# Side-chain changes in a nanobody against an anti-sigma factor antagonist

A binder at this site must cover exposed aromatic and aliphatic side chains while accommodating a lysine and an aspartate beside them. The largely helical surface belongs to an anti-sigma factor antagonist from Streptosporangiaceae, and the binder is a nanobody.

Target sequence: MAELHISTEPITSDAGDGGSSGSLGVVTVRGTLDFITHEAASELFDKAFAQYGPHLVMDLLGLDFLDSRATGLLVSCWKRALDEGGWLALVAVEKGAARALWITGLASHVPVFPTVEAALAAAPPRAPQ

Starting nanobody: QVQLVESGGGLVQAGGSLRLSCAASGSIGKILMMGWYRQAPGKERELVAAIYSNGYTKYADSVKGRFTISRDNAKNTVYLQMNSLKPEDTAVYYCNFLLDDDSGSEFGFSSYWGKGTPVTVSS

Folding the sequences together gives this model.
């Protein structure tokens, strides 16, 4: 069954947050992200952008499947983050369900990390603007 | 028609410095990323450094602390300052521009490469 589950969580830090005052959201994506589910995913990603601005970490470790159309949706999100002055990173591993990121060459351009913790550590300071 | 022109390569002694430049000619639209790759004889091309349109930078571990990527958006130019050069930095260096392209690409971007500029670091 092609199911999709998406949740978002804010990142809160009391360690000075690296000097950033902006918010960052972690979007966890589980199940199947494909041409059947991609419109629902797009709507939920739009909500994450509205809530956290263009500073997102998309955790794909829980994916079961990712097709090329849904990979294009991830590219669109990344371009949006750049356009809005933010930052978007993906969390995935090459041997996982998101291997399409490497086959398409996307992992060479979009920041990809093996864990959410690594992505958060690499996030640039978020300006108040 | 985008053409990328690298300059600044050459022969340098170990411990020396070089600054590479790469400028895009023509109407290039929106730049998503500019980067430097290198390829030594018998090896695969590898990322050296990249700078994204939002200012985020990424470096290969082997060059962190020695190389600095920068850009001049008004001139559509990317730079690579290479300090403390080592013989293992010897390679042909290629610049790469990633452009936002809604036509002809499944993912909506197009990658352009320069012809390369040789860098030789003598011991």
């Amino acid at each position: 069954m092609a199911e999709l589950h998406i949740s978002t969580e804010p990142i809160t830090s009391d360690a000075g947050d690296g000097g950033s005052s902006g918010s960052l959201g972690v979007v966890t994506v589980r199940g199947t992200l494909d041409f059947i589910t991609h419109e629902a995913a797009s709507e939920l990603f739009d909500k994450a952008f509205a809530q956290y601005g263009p500073h997102l970490v998309m955790d794909l470790l829980g994916l079961d499947f990712l097709d090329s159309r849904a990979t294009g949706l991830l590219v669109s999100c990344w371009k949006r983050a750049l356009d809005e002055g933010g930052w978007l990173a993906l969390v995935a591993v090459e041997k996982g369900a998101a291997r399409a990121l490497w086959i398409t060459g996307l992992a060479s351009h979009v920041p990809v990390f093996p864990t959410v913790e690594a992505a958060l550590a690499a996030a640039p300071p978020r300006a108040p603007q | 028609q985008v053409q990328l022109v690298e300059s600044g390569g050459g022969l340098v002694q170990a411990g020396g410095s070089l600054r590479l430049s790469c400028a895009a000619s023509g109407s290039i639209g929106k730049i998503l990323m500019m980067g430097w790759y290198r390829q030594a004889p018998g090896k695969e091309r590898e990322l050296v450094a990249a700078i994204y349109s939002n200012g985020y930078t990424k470096y290969a571990d082997s060059v962190k602390g020695r190389f600095t990527i920068s850009r001049d958006n008004a001139k559509n130019t990317v730079y690579l300052q290479m300090n403390s050069l080592k013989p293992e930095d010897t390679a042909v260096y290629y610049c790469n521009f990633l452009l936002d392209d809604d036509s002809g690409s499944e993912f909506g971007f197009s990658s352009y490469w320069g012809k390369g500029t040789p860098v030789t670091v003598s011991s």

All structures and binding outcomes here come from computation, not measurement. Residues are numbered sequentially along each chain, without an antibody scheme.

Initially, binder L32 in CDR1 rests against target W78, K79 and L82. In CDR2, Y52 meets target W78 and H109, and Y56 meets target W87. CDR3 places F107 and F109 on the target and pairs D100 with target K79. Each mutant is built on and compared with the baseline, the best design so far.

## F109->L

Predicted affinity rises with F109->L in CDR3. Leucine keeps the phenylalanine's contact with target V75 but exchanges target H109 for K79. Binder F107 gains packing against target L106 and a backbone hydrogen bond to K79, suggesting that the smaller side chain lets the loop settle better. This mutant becomes the baseline.

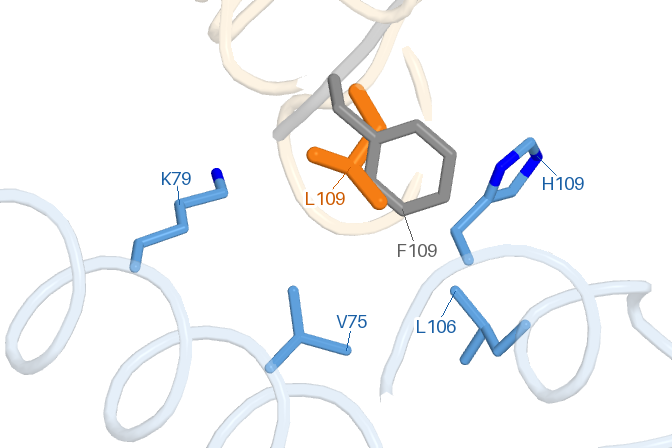
F109->L with the old side chain gray, the new one orange, and target V75, K79, L106 and H109 blue. Dashes in these pictures mark polar contacts in a single prediction; the text counts only contacts that most of the models share.

## L109->Y

L109->Y weakens the modelled interaction. Tyrosine leaves target K79 and lies against V75, L106 and H109. Binder D102 gains a salt bridge to target K79, but binder F107 loses its backbone bond to that lysine. As with phenylalanine, a ring here may disturb the loop, and leucine stays.

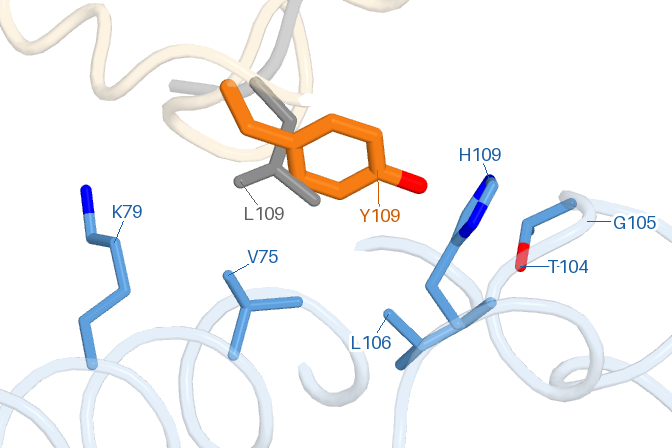
L109->Y beside target V75, K79, L106 and H109.

## S53->M

S53->M in CDR2 leaves predicted binding about the same. Serine only grazes target L82, whereas methionine lies against both L82 and D83. The added contact brings no evident benefit, and serine is retained.

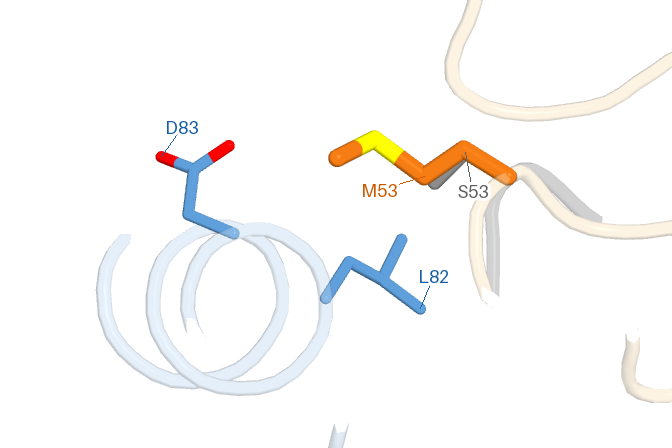
S53->M with target L82 and D83.

## L32->Y

With L32->Y, predicted affinity is essentially unchanged. Tyrosine preserves the contacts with target W78, K79 and L82 and adds packing and a hydrogen bond to D83. Binder D100 stops packing against target K79, which may offset the gain. The baseline keeps leucine.

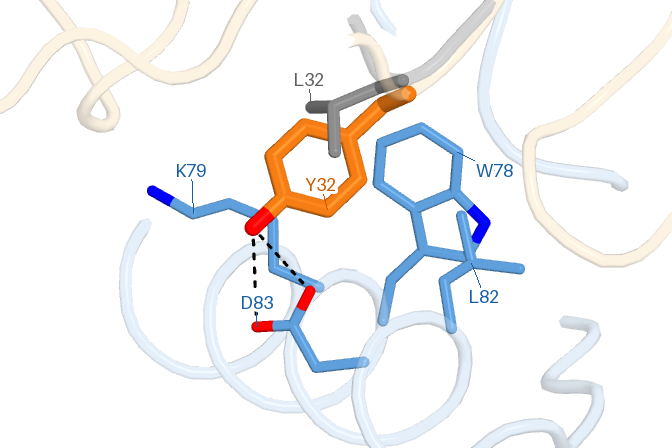
L32->Y beside target W78, K79, L82 and D83.

## L32->A and S53->A

Together, L32->A and S53->A are predicted to destabilize the complex. Binder A32 still reaches target W78 but loses K79 and L82, while A53 brushes L82 much as serine does. Lost packing at position 32 is the likelier cause, although the pair does not isolate it. Neither change is kept.

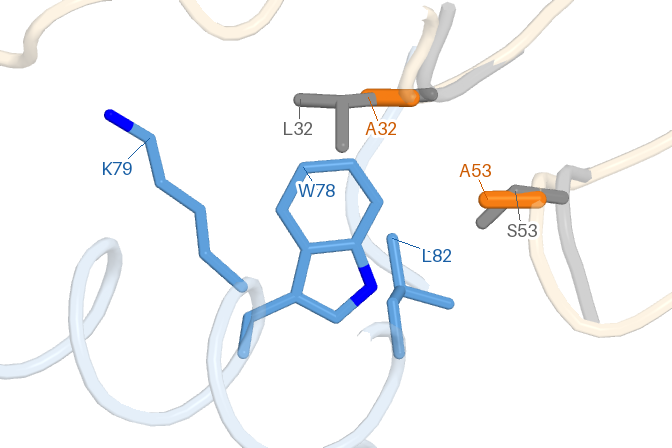
L32->A and S53->A with target W78, K79 and L82.

## L32->Y and Y56->W

Combining L32->Y with Y56->W makes predicted binding much stronger. Binder Y32 again hydrogen-bonds to target D83. Where binder Y56 meets only target W87, tryptophan also covers P111, F113 and P124 and hydrogen-bonds to the A122 backbone.

Since L32->Y alone is neutral, the gain probably comes from the indole, which offers a broad nonpolar face and an NH donor. Both changes enter the baseline.

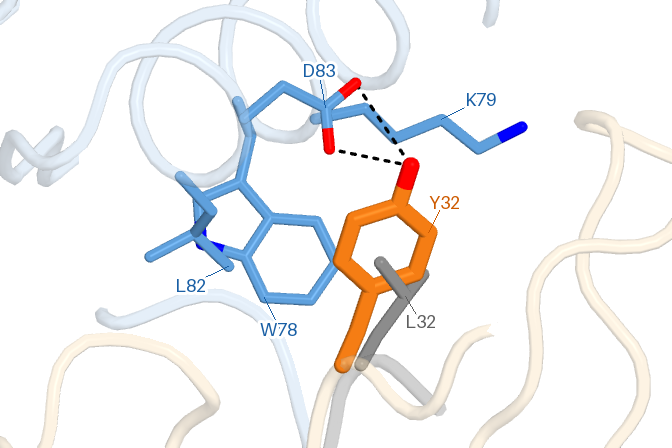
The L32->Y change of this pair, with target W78, K79, L82 and D83.

## M33->I

M33->I in CDR1 is predicted to stabilize the complex. Methionine contacts target H109, and isoleucine adds W78, perhaps because its branched shape fits better beside these rings. Nearby contacts shift both ways: binder N54 gains packing against target G86, while binder Y32, Y37 and Y52 lose contacts with target W78, S108 and H109, respectively. Isoleucine is carried forward.

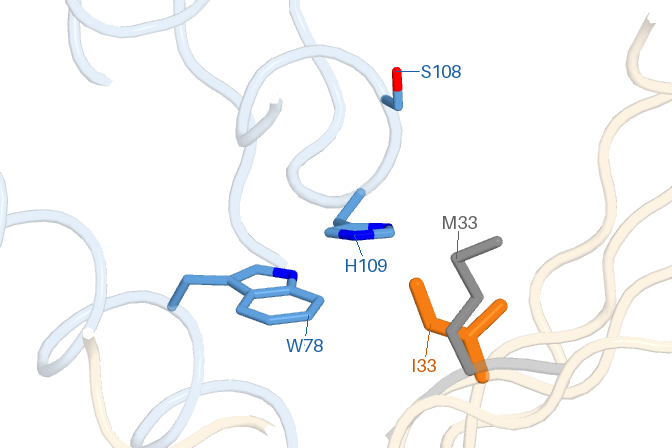
M33->I near target W78, S108 and H109.

## F107->P

Predicted affinity falls with F107->P in CDR3. Phenylalanine spans target T71, G72, V75, T104 and L106, whereas proline only skims V75 and lacks the backbone bond to K79. Uncovering this patch probably explains the decline, and the baseline stands.

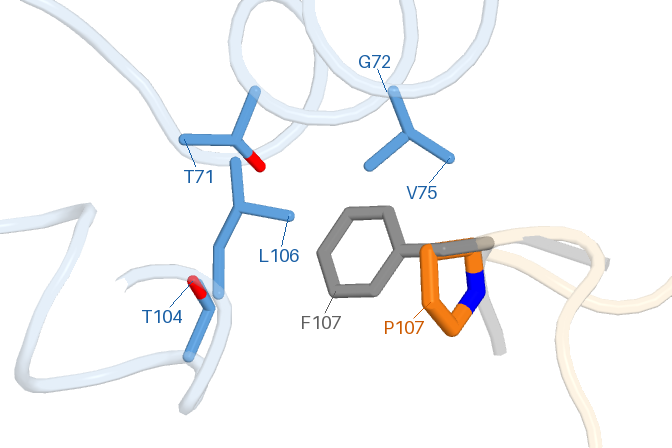
F107->P with target T71, G72, V75, T104 and L106.

## Y32->S and W56->F

The modelled interaction gets much weaker with Y32->S and W56->F. Serine gives up the packing against target K79 and L82 and the bond to D83. Phenylalanine retains only a glancing contact with target W87. Binder D100 also comes close to the like-charged target D83. Either change could contribute, and both are discarded.

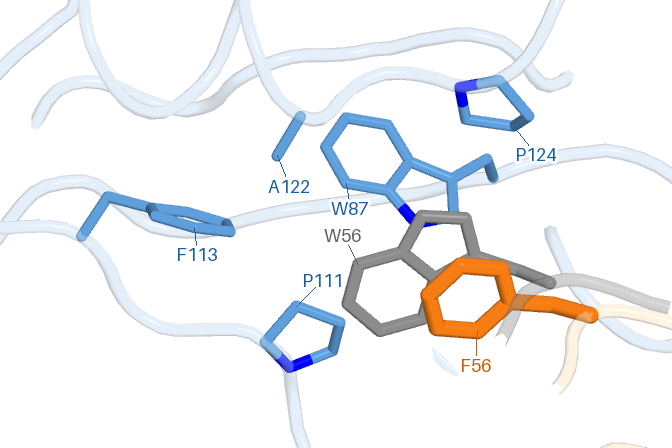
The W56->F change of this pair, with target W87, P111, F113, A122 and P124.

## F107->T

F107->T lowers predicted affinity. Threonine makes only marginal contact with target V75 and K79, losing both the ring's packing and the backbone bond. Like proline, it seems too small to span the patch, so phenylalanine remains.

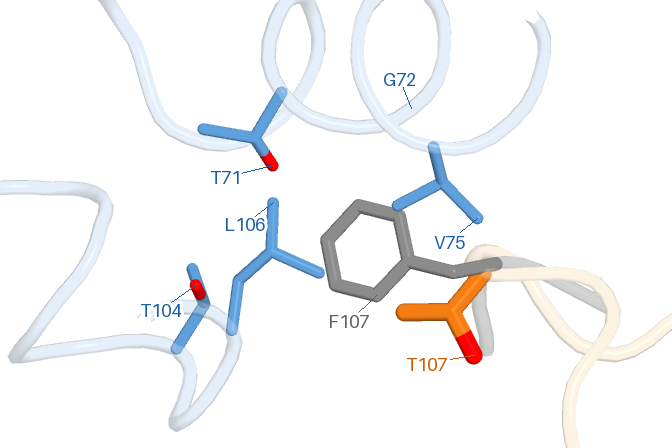
F107->T beside target T71, G72, V75, T104 and L106.

## F107->Y and L109->F

Predicted binding is weaker when F107->Y accompanies L109->F. Tyrosine covers the same patch as phenylalanine, but its backbone bond to target K79 is missing. Binder residue 109 shifts from target W78 and K79 to V75, L106 and H109. That bond is also absent with the earlier rings at position 109, so tyrosine need not be responsible. The pair is dropped.

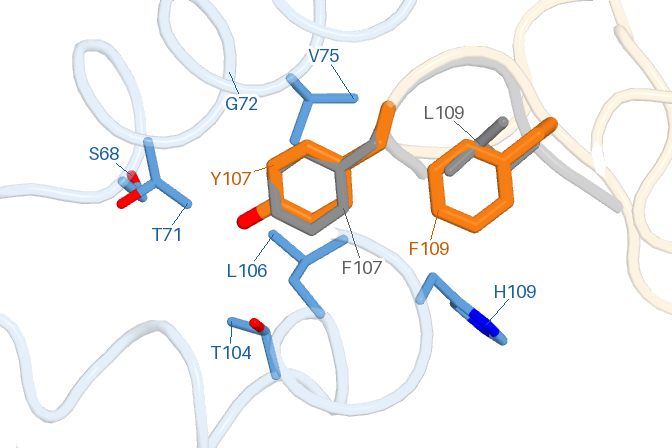
F107->Y and L109->F with target T71, G72, V75, T104, L106 and H109.

## W56->F

On its own, W56->F is predicted to destabilize the complex. The smaller ring hardly reaches target W87 and A122, loses P111, F113 and P124, and has no donor for the A122 backbone. The decline is milder than with Y32->S included, implying that serine carries its own cost in that pair. Tryptophan stays.

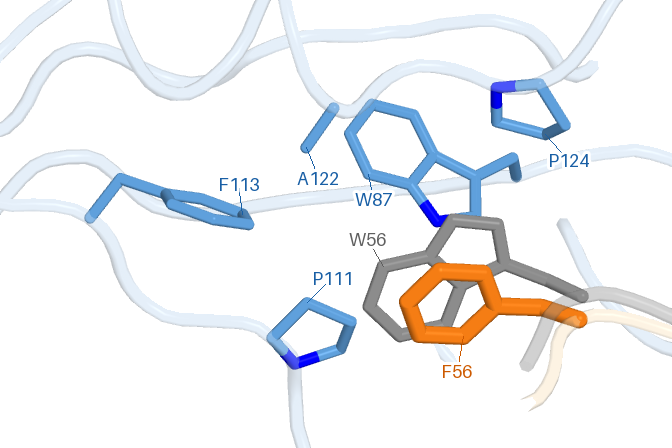
W56->F beside target W87, P111, F113, A122 and P124.

## D100->P

D100->P in CDR3 makes little difference to predicted affinity. The salt bridge to target K79 disappears, and proline finds no lasting contact. The bridge may be worth little, as is common when water competes for surface charges. The baseline keeps aspartate.

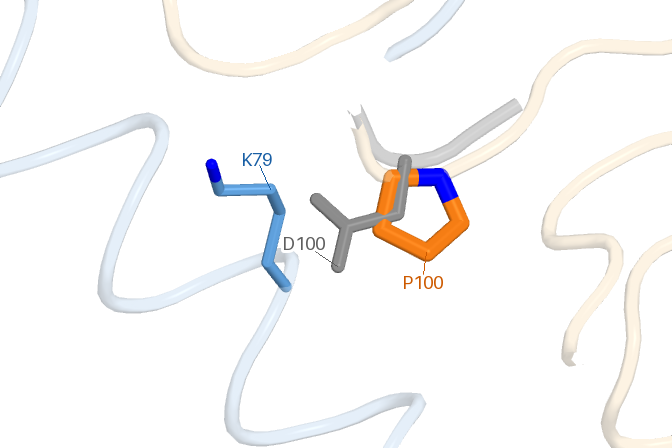
D100->P with target K79.

## W56->K

Predicted affinity falls sharply with W56->K. Lysine merely brushes target W87 and P124, without the indole's packing or its bond to A122. Binder Y52 also loses target P111. A flexible, charged chain appears poorly suited to this nonpolar surface, and it is not adopted.

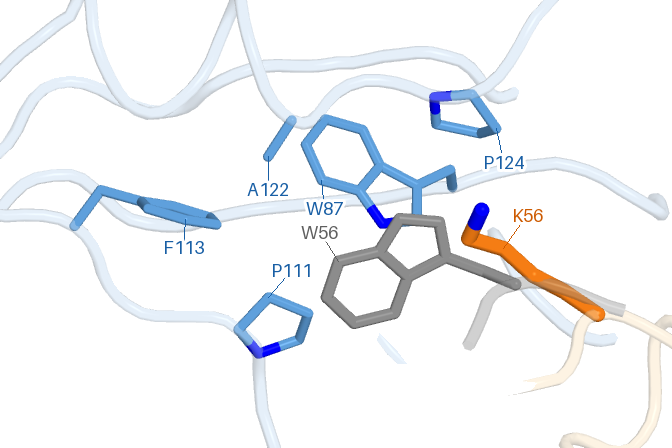
W56->K near target W87, P111, F113, A122 and P124.

## Y32->L and Y52->K

Y32->L with Y52->K makes predicted binding far weaker. In the baseline, binder Y32 bonds to target D83, and binder Y52 lies against target W78 and P111 while bonding to the H109 backbone. The mutant cannot be placed reliably on the target, so no new contacts explain the result. Leucine's earlier parity with tyrosine at position 32 points tentatively to the lysine. Neither change is retained.

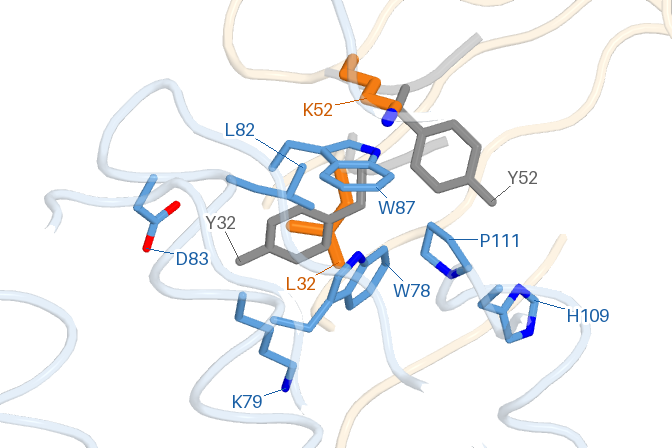
Y32->L and Y52->K with target W78, K79, L82, D83, H109 and P111.

## Y32->R

The modelled interaction holds roughly steady with Y32->R. Arginine replaces the hydrogen bond to target D83 with a salt bridge and bonds to the K79 backbone, but leaves L82. Binder D100 loses its bridge to target K79. These gains and losses may cancel, and tyrosine remains.

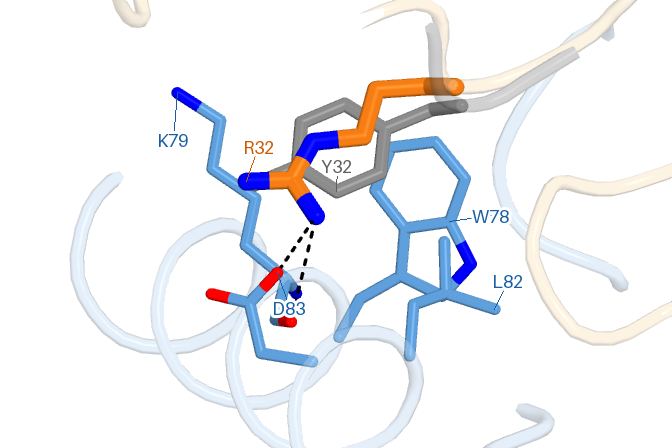
Y32->R beside target W78, K79, L82 and D83.

## G104->A

G104->A in CDR3 has no appreciable effect on predicted binding. Neither glycine nor alanine makes persistent contact with the target, and the baseline is unchanged.

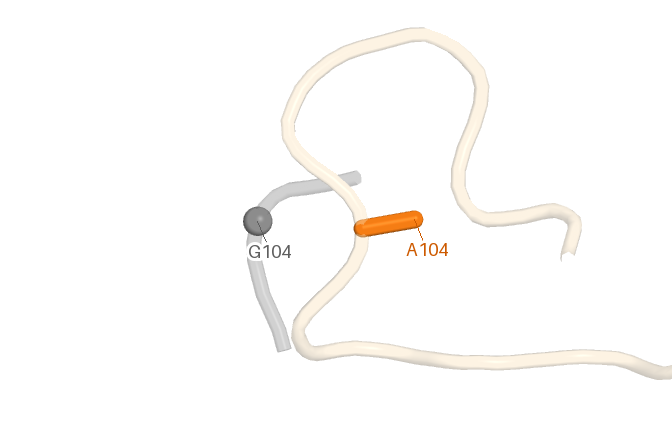
G104->A, with no target residue near enough to be drawn.

## D100->E and F107->M

D100->E and F107->M together weaken the modelled interaction. Glutamate loses the salt bridge to target K79. Methionine keeps target V75, L106 and the backbone bond to K79, but leaves T71, G72 and T104. Binder Y32 also loses its bond to target D83. Because D100->P removes the bridge without evident cost, reduced coverage at position 107 is the more plausible cause. Both changes are set aside.

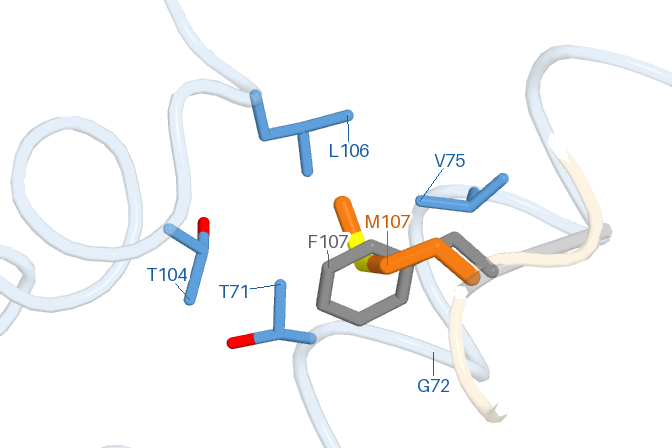
The F107->M change of this pair, with target T71, G72, V75, T104 and L106.

## The design with L32->Y, M33->I, Y56->W and F109->L

The best design overall carries these four changes. Its interface is modelled with confidence, and its predicted binding is much stronger than that of the starting nanobody.

Final nanobody: QVQLVESGGGLVQAGGSLRLSCAASGSIGKIYIMGWYRQAPGKERELVAAIYSNGWTKYADSVKGRFTISRDNAKNTVYLQMNSLKPEDTAVYYCNFLLDDDSGSEFGLSSYWGKGTPVTVSS

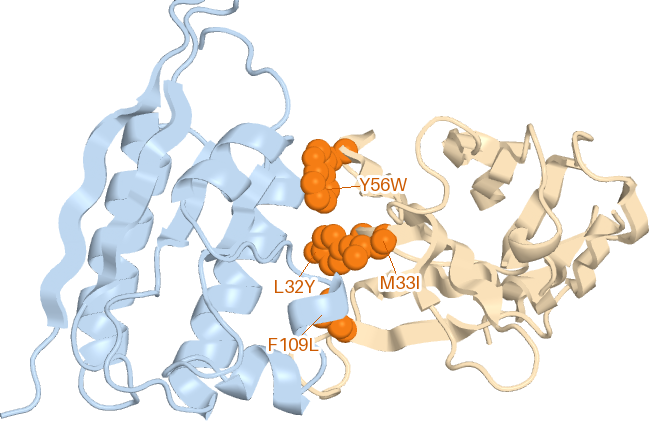
The whole final complex, with the target pale blue, the binder pale orange, and side chains that differ from the start as orange spheres.

## What this target wants from a binder

The predictions favor large aromatic side chains on two separate patches. Tryptophan at binder position 56 covers target W87, P111, F113 and P124 and bonds to the A122 backbone. Phenylalanine at binder position 107 spans target T71, G72, V75, T104 and L106.

Around target W78, the models prefer branched aliphatic residues, isoleucine at binder position 33 and leucine at 109. They also support keeping binder Y52, although it is changed only in a pair. Position 32 appears to need a side chain long enough to reach target K79, with leucine, tyrosine and arginine each serving in the baseline where it is compared.

The predictions argue against a smaller ring or lysine at binder position 56, small residues at 107, aromatic rings at 109 and, less certainly, very short residues at 32 or lysine at 52. Extra contacts with target D83 bring little predicted benefit, as does the salt bridge to K79, so well-fitted nonpolar packing takes priority over charge pairing.